# Side-chain swaps in a minibinder against a transcription elongation factor

The target is a transcription elongation factor from Alphaproteobacteria.

Target sequence: MRSMSFAVVRELVLPNGRRADVVGLSPSGAIWIVEVKSCVDDFRVDQKWPEYMEFADALFFAVSPQFPQELLPAETGLMLADRYGGEIVREAPEERLAAARRKAMTLRFARAAAFSLQMLADPDIERA

Starting binder sequence: SLERARRRLLQALEALERAVENDDDDDAYYQAAYYLKRSIEAYLRERRRRGEEEEDEEEREEEEALEALLRLLEEDLREYYEEVIRRRQ

In silico complex, binder last:
């Protein structure tokens, strides 16, 4: 079982309009999406989770240790998260994003990272 | 100054956006990615130089996100440079 150090952006809106709970970057620069599921109903009502795979090199679900893991898709990674932190318990298959999609994700990550800088450092910024 | 570094960072972000929109030219994208990386580095150096006092959580989260972005840009640039070197064989 392998722990990874992540740099993360939370609640990122993807090019398809969905909001990812966590977008992380592995030490090798892989784009990971981590979707948090708090309970079984949370997972069962989400019929669109495969859309996240379109914008990441790997997709993980993050659940508590009490979550019935067998309900989760086998084709994603799995993290167990609790008050002690998170731990990868199943590696995700990686499918490298096509260059155009990786560039789009890089831009969105950059805009998210710079957003507060625009709002806090330049109060003259207003809607166009 | 910090203000100039901020402006250069935002200008570099606009350049990246244009390069993504005109996705027929990998060189333009990677040139914009390089300048954005340099601009972020300059901004973070200026922030550190002007104040090493404890900042609020929002400012700290911004710096962490910018450092993560640096790692993303470095990986993109590394792959590009390795491809360029390989083609020169």

All structures and binding effects described here are computed predictions, and none has been measured.

## Step 1: L69→E/L72→E

What happens when L69 and L72, in the binder's third helix, both become glutamate?

Predicted affinity decreases sharply, and the variant has no reliable modelled position on the target. In the starting design, L69 rests against target F109 and A110, while L72 meets L25, I31, T106 and F109. Burying negative charges on this largely nonpolar surface is probably costly, though the paired swaps cannot be judged separately. The starting sequence remains the working design.

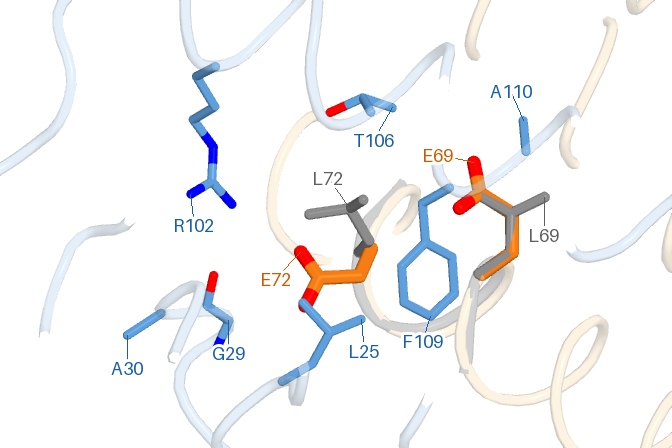
L69→E/L72→E overlaid on the earlier pose near target L25, T106, F109 and A110, with old side chains gray, new ones orange and target residues blue. Only one of the repeated predictions is pictured each time, with dashes for its possible hydrogen bonds; the text counts only contacts that most of the models share.

## Step 2: E62→T/A68→T

How does the binder fare with threonine at both 62 and 68, also in helix 3?

Predicted affinity decreases greatly, again without a trustworthy pose. Binder E62 originally lies against target L117 and hydrogen-bonds to its backbone, while A68 touches A7 and F109. Threonine is shorter than glutamate, bulkier than alanine and less suited to a helix than either. Lost reach, crowding or a weakened helix could each be responsible, and both swaps are dropped.

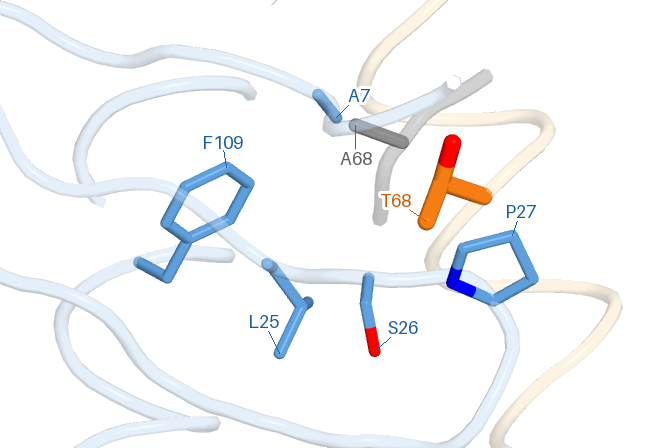
A68→T beside target A7, L25, S26, P27 and F109.

## Step 3: L10→M/L72→Y

What follows from methionine at 10 in helix 1, together with tyrosine at 72?

Predicted affinity increases substantially, and this variant becomes the working design. Binder M10 keeps the leucine's contacts with target L117 and Q118. Y72 retains L25, I31 and T106, gives up F109, reaches G29 and R102, and hydrogen-bonds to R102 and T106. A ring with a polar tip plausibly suits this border between nonpolar and polar surface, although M10 may share the credit.

Elsewhere, binder A65 takes over from A68 against target F109, and the hydrogen bonds from binder E62 and D76 disappear.

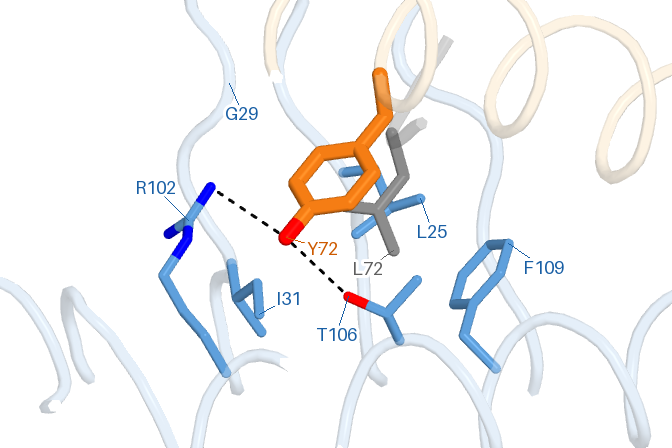
L72→Y among target L25, G29, I31, R102, T106 and F109.

## Step 4: V20→A

Does trimming V20 in helix 1 to alanine matter?

It brings a large decrease in predicted affinity, and the binder can no longer be placed with confidence. Valine sits against target K103, A104 and L107. Alanine lacks its branching methyl groups, so it probably leaves this spot underfilled. The working design keeps V20.

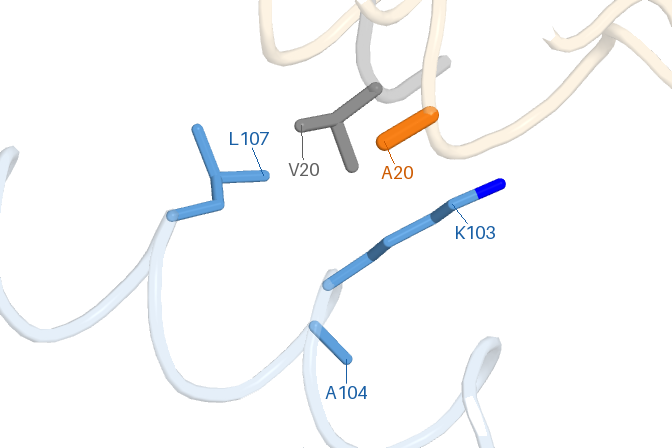
V20→A next to target K103, A104 and L107.

## Step 5: Q31→S

What does shortening Q31 in helix 2 to serine do?

Predicted affinity is essentially unchanged. Neither side chain makes lasting contact with the target, which likely explains why exchanging one polar residue for another matters so little. The swap is not carried forward.

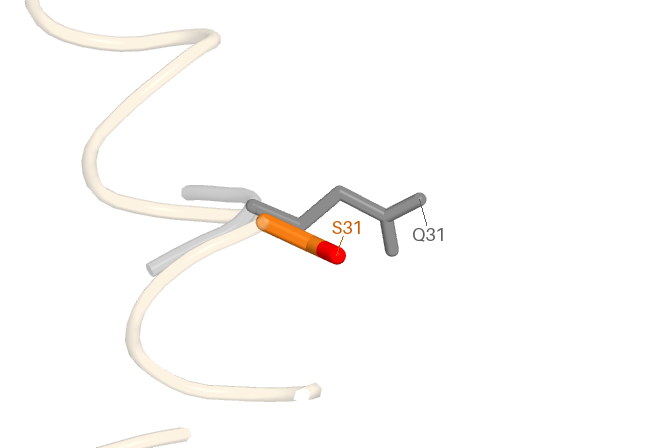
Q31→S, with no target residue near enough to be drawn.

## Step 6: D76→L

How does the binder respond when D76 in helix 3 trades its charge for a leucine?

Predicted affinity stays about level. In the working design the aspartate only grazes target R102, and leucine finds no stable partner. Binder E79 also loses its salt bridge to target R96, suggesting that this pairing contributes little. D76 stays.

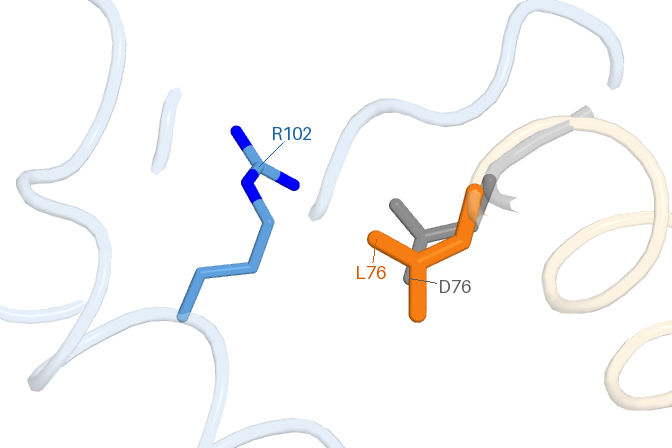
D76→L near target R102.

## Step 7: E59→I

What comes of replacing E59 in helix 3 with isoleucine?

Predicted affinity increases clearly. Glutamate has no consistent contact here, whereas isoleucine settles against target L120 and A121, apparently covering a hydrophobic patch that had gone unused. Binder R47 and E63 also gain contact with target L117, and binder E61 with V8, while binder A68 loosens from target A7 and Y72 from I31. I59 joins M10 and Y72 in the working design.

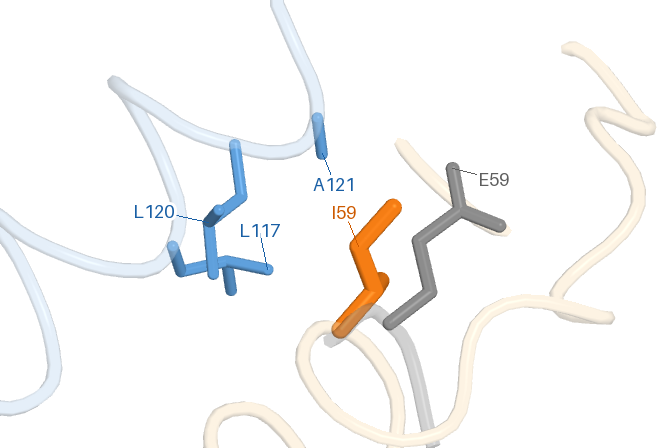
E59→I beside target L117, L120 and A121.

## Step 8: V20→L

What if binder V20 grows into a leucine?

The result is a steep decrease in predicted affinity. Leucine still meets target K103 and L107 but misses A104, and binder E61 slips away from target V8. Since alanine also fares poorly, this site seems to need valine's particular size and shape as well as its hydrophobicity. V20 is retained.

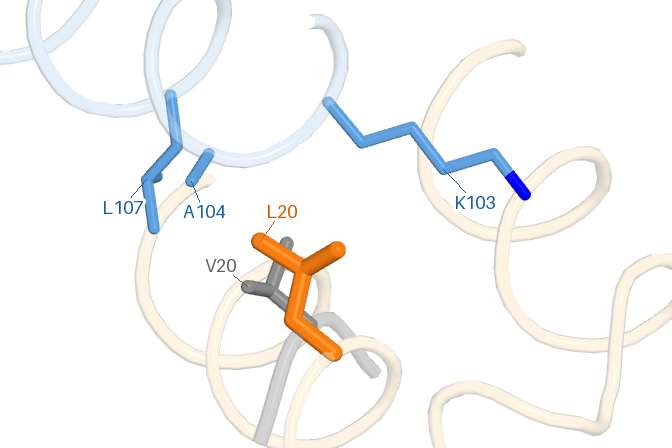
V20→L against target K103, A104 and L107.

## Step 9: E62→Q

Does it matter if binder E62 loses its charge and becomes glutamine?

Predicted affinity hardly moves. The two side chains are similar in length, and both lie against target S116 and L117, so the charge appears dispensable here. Threonine, tried in step 2, differs in shape and came with another swap, so its own effect remains unknown. The working design keeps E62.

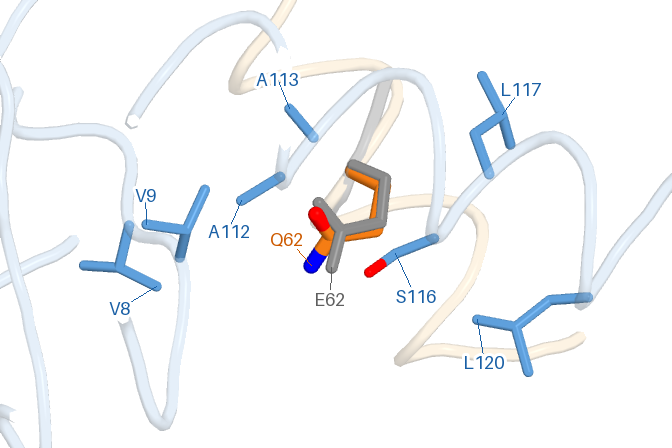
E62→Q with target S116 and L117 and nearby V8, V9, A113 and L120.

## Step 10: A68→Y

How does a tyrosine fare in place of binder A68?

Predicted affinity decreases markedly. Alanine only brushes target A7 and L25, while tyrosine spreads over S5, F6, A7 and P27. Binder E61, meanwhile, loses target V8. The ring may keep helix 3 from seating properly, and its extra contacts do not compensate. The swap is discarded.

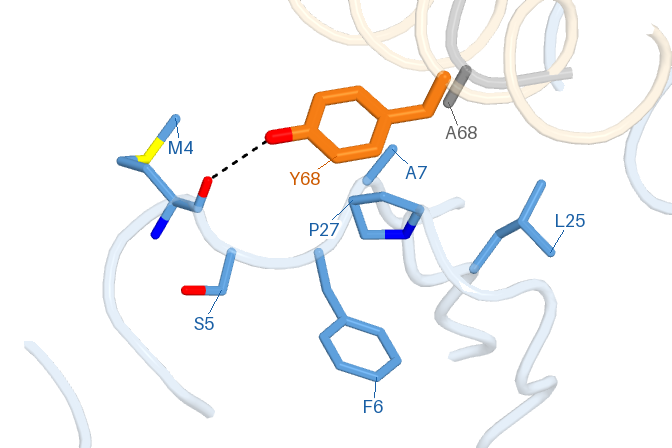
A68→Y near target S5, F6, A7, L25 and P27.

## Step 11: A68→V/R71→Q

What about valine at 68, paired with glutamine at 71 in the same helix?

Here predicted affinity decreases by a wide margin. Binder V68 presses on target A7, L25, S26 and P27, and Q71 touches P27, whereas R71 has no regular partner.

The changes spread across the interface. Binder M10 gains target A114, and binder I59 and L66 gain L117. However, binder R6 loses target Q118, R47 loses L117, and E61 loses V8. Added bulk at 68 may be nudging the binder out of place, but this pair alone cannot establish that. Neither swap is kept.

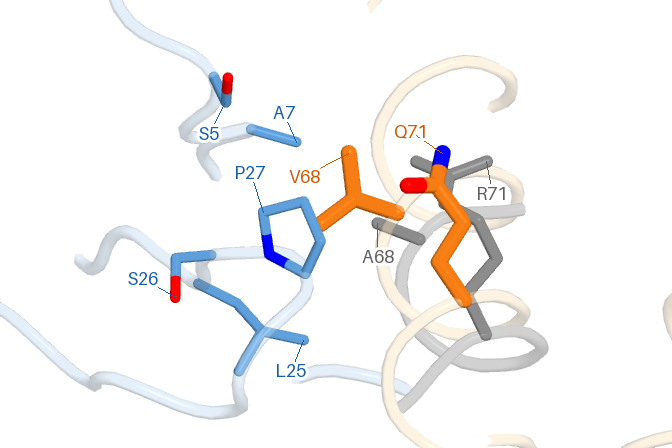
A68→V/R71→Q beside target S5, A7, L25, S26 and P27.

## Step 12: R6→H/V20→E

What is the effect of histidine at 6 and glutamate at 20, both in helix 1?

Predicted affinity decreases drastically, and no dependable pose emerges. Binder R6 lies against target Q118 and forms a salt bridge with D122, which the shorter, mostly neutral histidine is unlikely to preserve. Glutamate brings a charge to valine's snug site by target A104 and L107, even if K103 might partly offset it. The earlier results make position 20 a suspect, but either swap could contribute. The working design is unchanged.

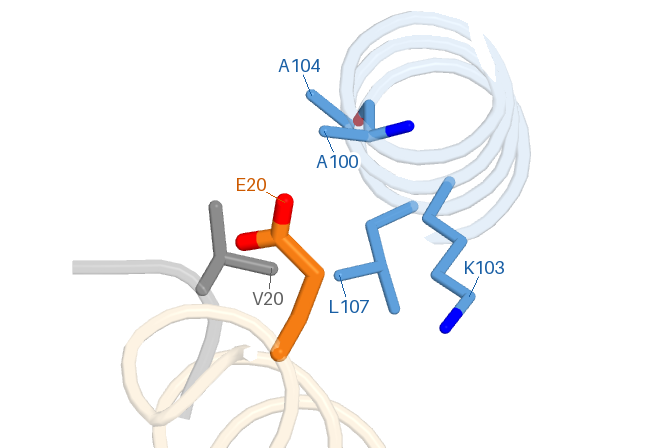
V20→E near target A100, K103, A104 and L107.

## Step 13: L66→M/L69→Y

How do methionine at 66 and tyrosine at 69 compare with these two helix 3 leucines?

Predicted affinity decreases, plainly though less severely. Binder M66 adds target A110 to the leucine's A113 and A114. Y69 keeps target L25 and A110 and extends to T106 and L107.

In helix 1, binder M10 gains target A114, but L9 loses it, L13 loses A110, and V20 loses K103. The new side chains may be competing with helix 1 for the same surface, though their separate effects are unknown. Both leucines stay.

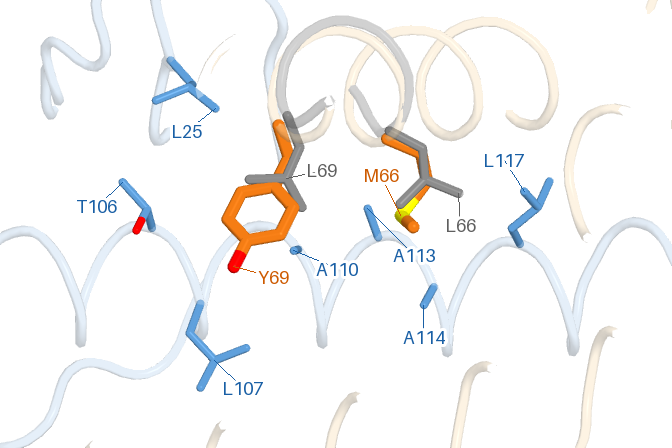
L66→M/L69→Y along target L25, T106, L107, A110, A113 and A114.

## Step 14: I59→E/Y72→I

What happens if binder position 59 returns to glutamate while 72 becomes isoleucine?

A large decrease in predicted affinity follows, and the binder shifts on the target. E59 only skims target L120, giving up isoleucine's hold on L120 and A121. I72 keeps target L25 and T106 but exchanges G29 for F109.

Binder L9 moves from target A114 to L117, M10 picks up both, R6 loses Q118, and L13 loses R111. Undoing step 7 probably explains part of the decrease, and removing the tyrosine may add to it. I59 and Y72 remain.

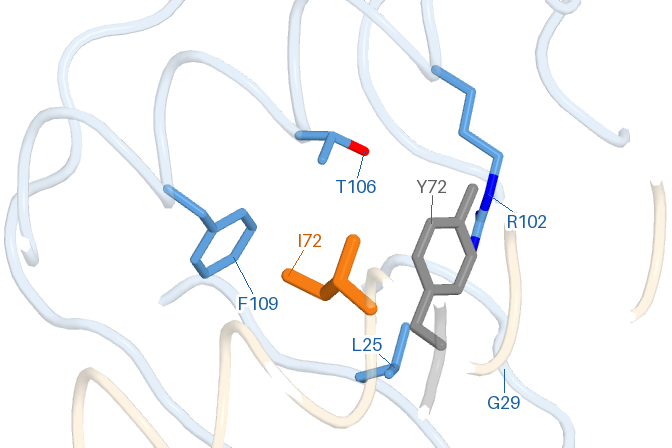
Y72→I among target L25, G29, R102, T106 and F109.

## Step 15: I85→R

Does arginine in place of I85, near the binder's C-terminus, make a difference?

Predicted affinity remains much the same. Neither residue engages the target in any sustained way, so even this large change in chemistry seems to go unfelt at the interface. The working design keeps I85.

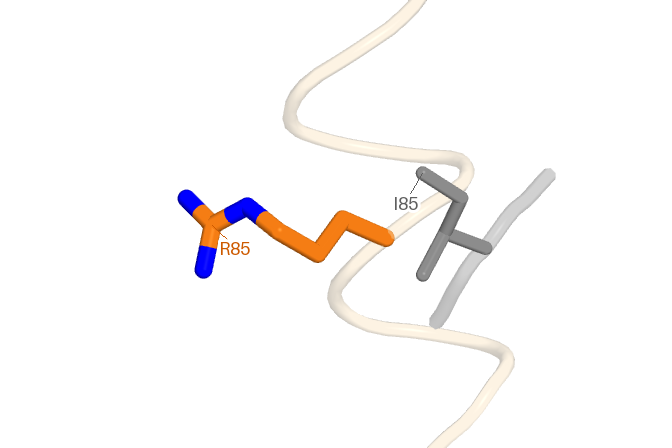
I85→R, with no target residue close enough to appear.

## Step 16: A68→V

What does valine at binder position 68 do on its own?

Predicted affinity decreases strongly. Alanine's light touch on target A7 and L25 gives way to packing against A7, L25, S26 and P27. The wider gains and losses repeat those of step 11, including the loosening of binder R6, R47 and E61. Valine is therefore enough to do the damage without R71→Q. Together with the threonine and tyrosine variants, this suggests that little room is available beyond alanine's methyl group. A68 stays.

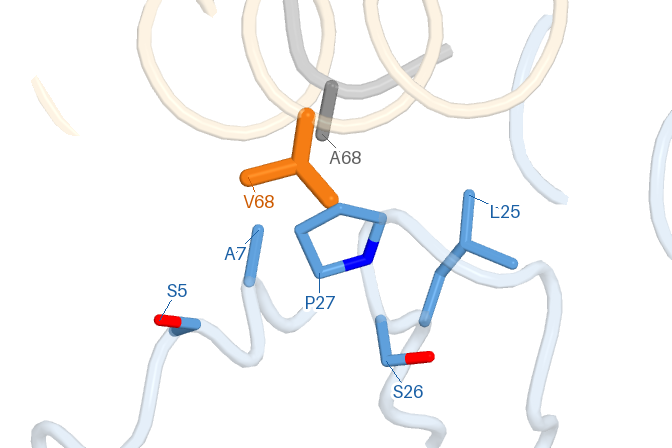
A68→V beside target S5, A7, L25, S26 and P27.

## What this target wants from a binder

The best design overall carries L10→M/E59→I/L72→Y. Its predicted affinity is far above that of the starting design, and its interface is modelled with confidence.

Final binder sequence: SLERARRRLMQALEALERAVENDDDDDAYYQAAYYLKRSIEAYLRERRRRGEEEEDEEIREEEEALEALLRYLEEDLREYYEEVIRRRQ

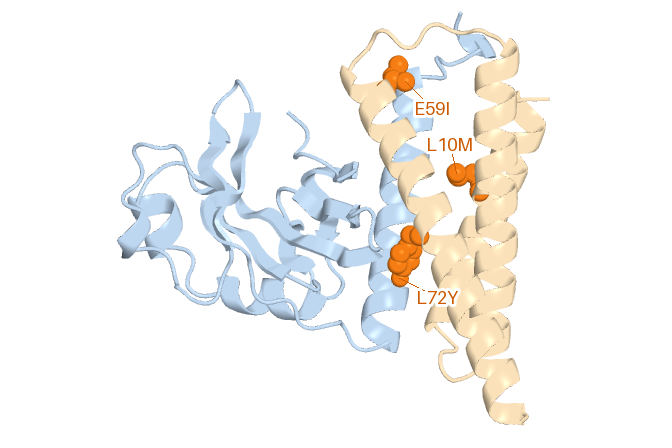
The final complex, with the target pale blue, the binder pale orange and the side chains from L10→M/E59→I/L72→Y as orange spheres.

The predictions favor nonpolar packing along the target helix running from about K103 to A121. Binder L9, M10, L13, L16 and V20 supply it from helix 1, and I59, A65, L66 and L69 from helix 3, with Y43 and R47 of helix 2 meeting target L117. Salt bridges flank this core, joining binder R6, E17, D26, E61 and E64 to target D122, R111, K103, R10 and R2, respectively, though none is tested alone.

The clearest predicted preferences are for valine at binder position 20, a small alanine at 68, and a hydrophobic isoleucine at 59 to cover target L120 and A121. Tyrosine at 72 with methionine at 10 is favored as a pair. In the final model, Y72 rests on target L25, G29 and T106, without the hydrogen bonds seen in step 3, and M10 rests on F115 and Q118. Binder position 62 accepts glutamate or glutamine, and the swaps tried at 31, 76 and 85 make little difference.

The predictions argue against shrinking or enlarging V20, adding bulk at 68, putting glutamates at 69 and 72 together, or combining M66 with Y69. Extra contacts at one position are a poor guide when they come at the expense of the fit elsewhere.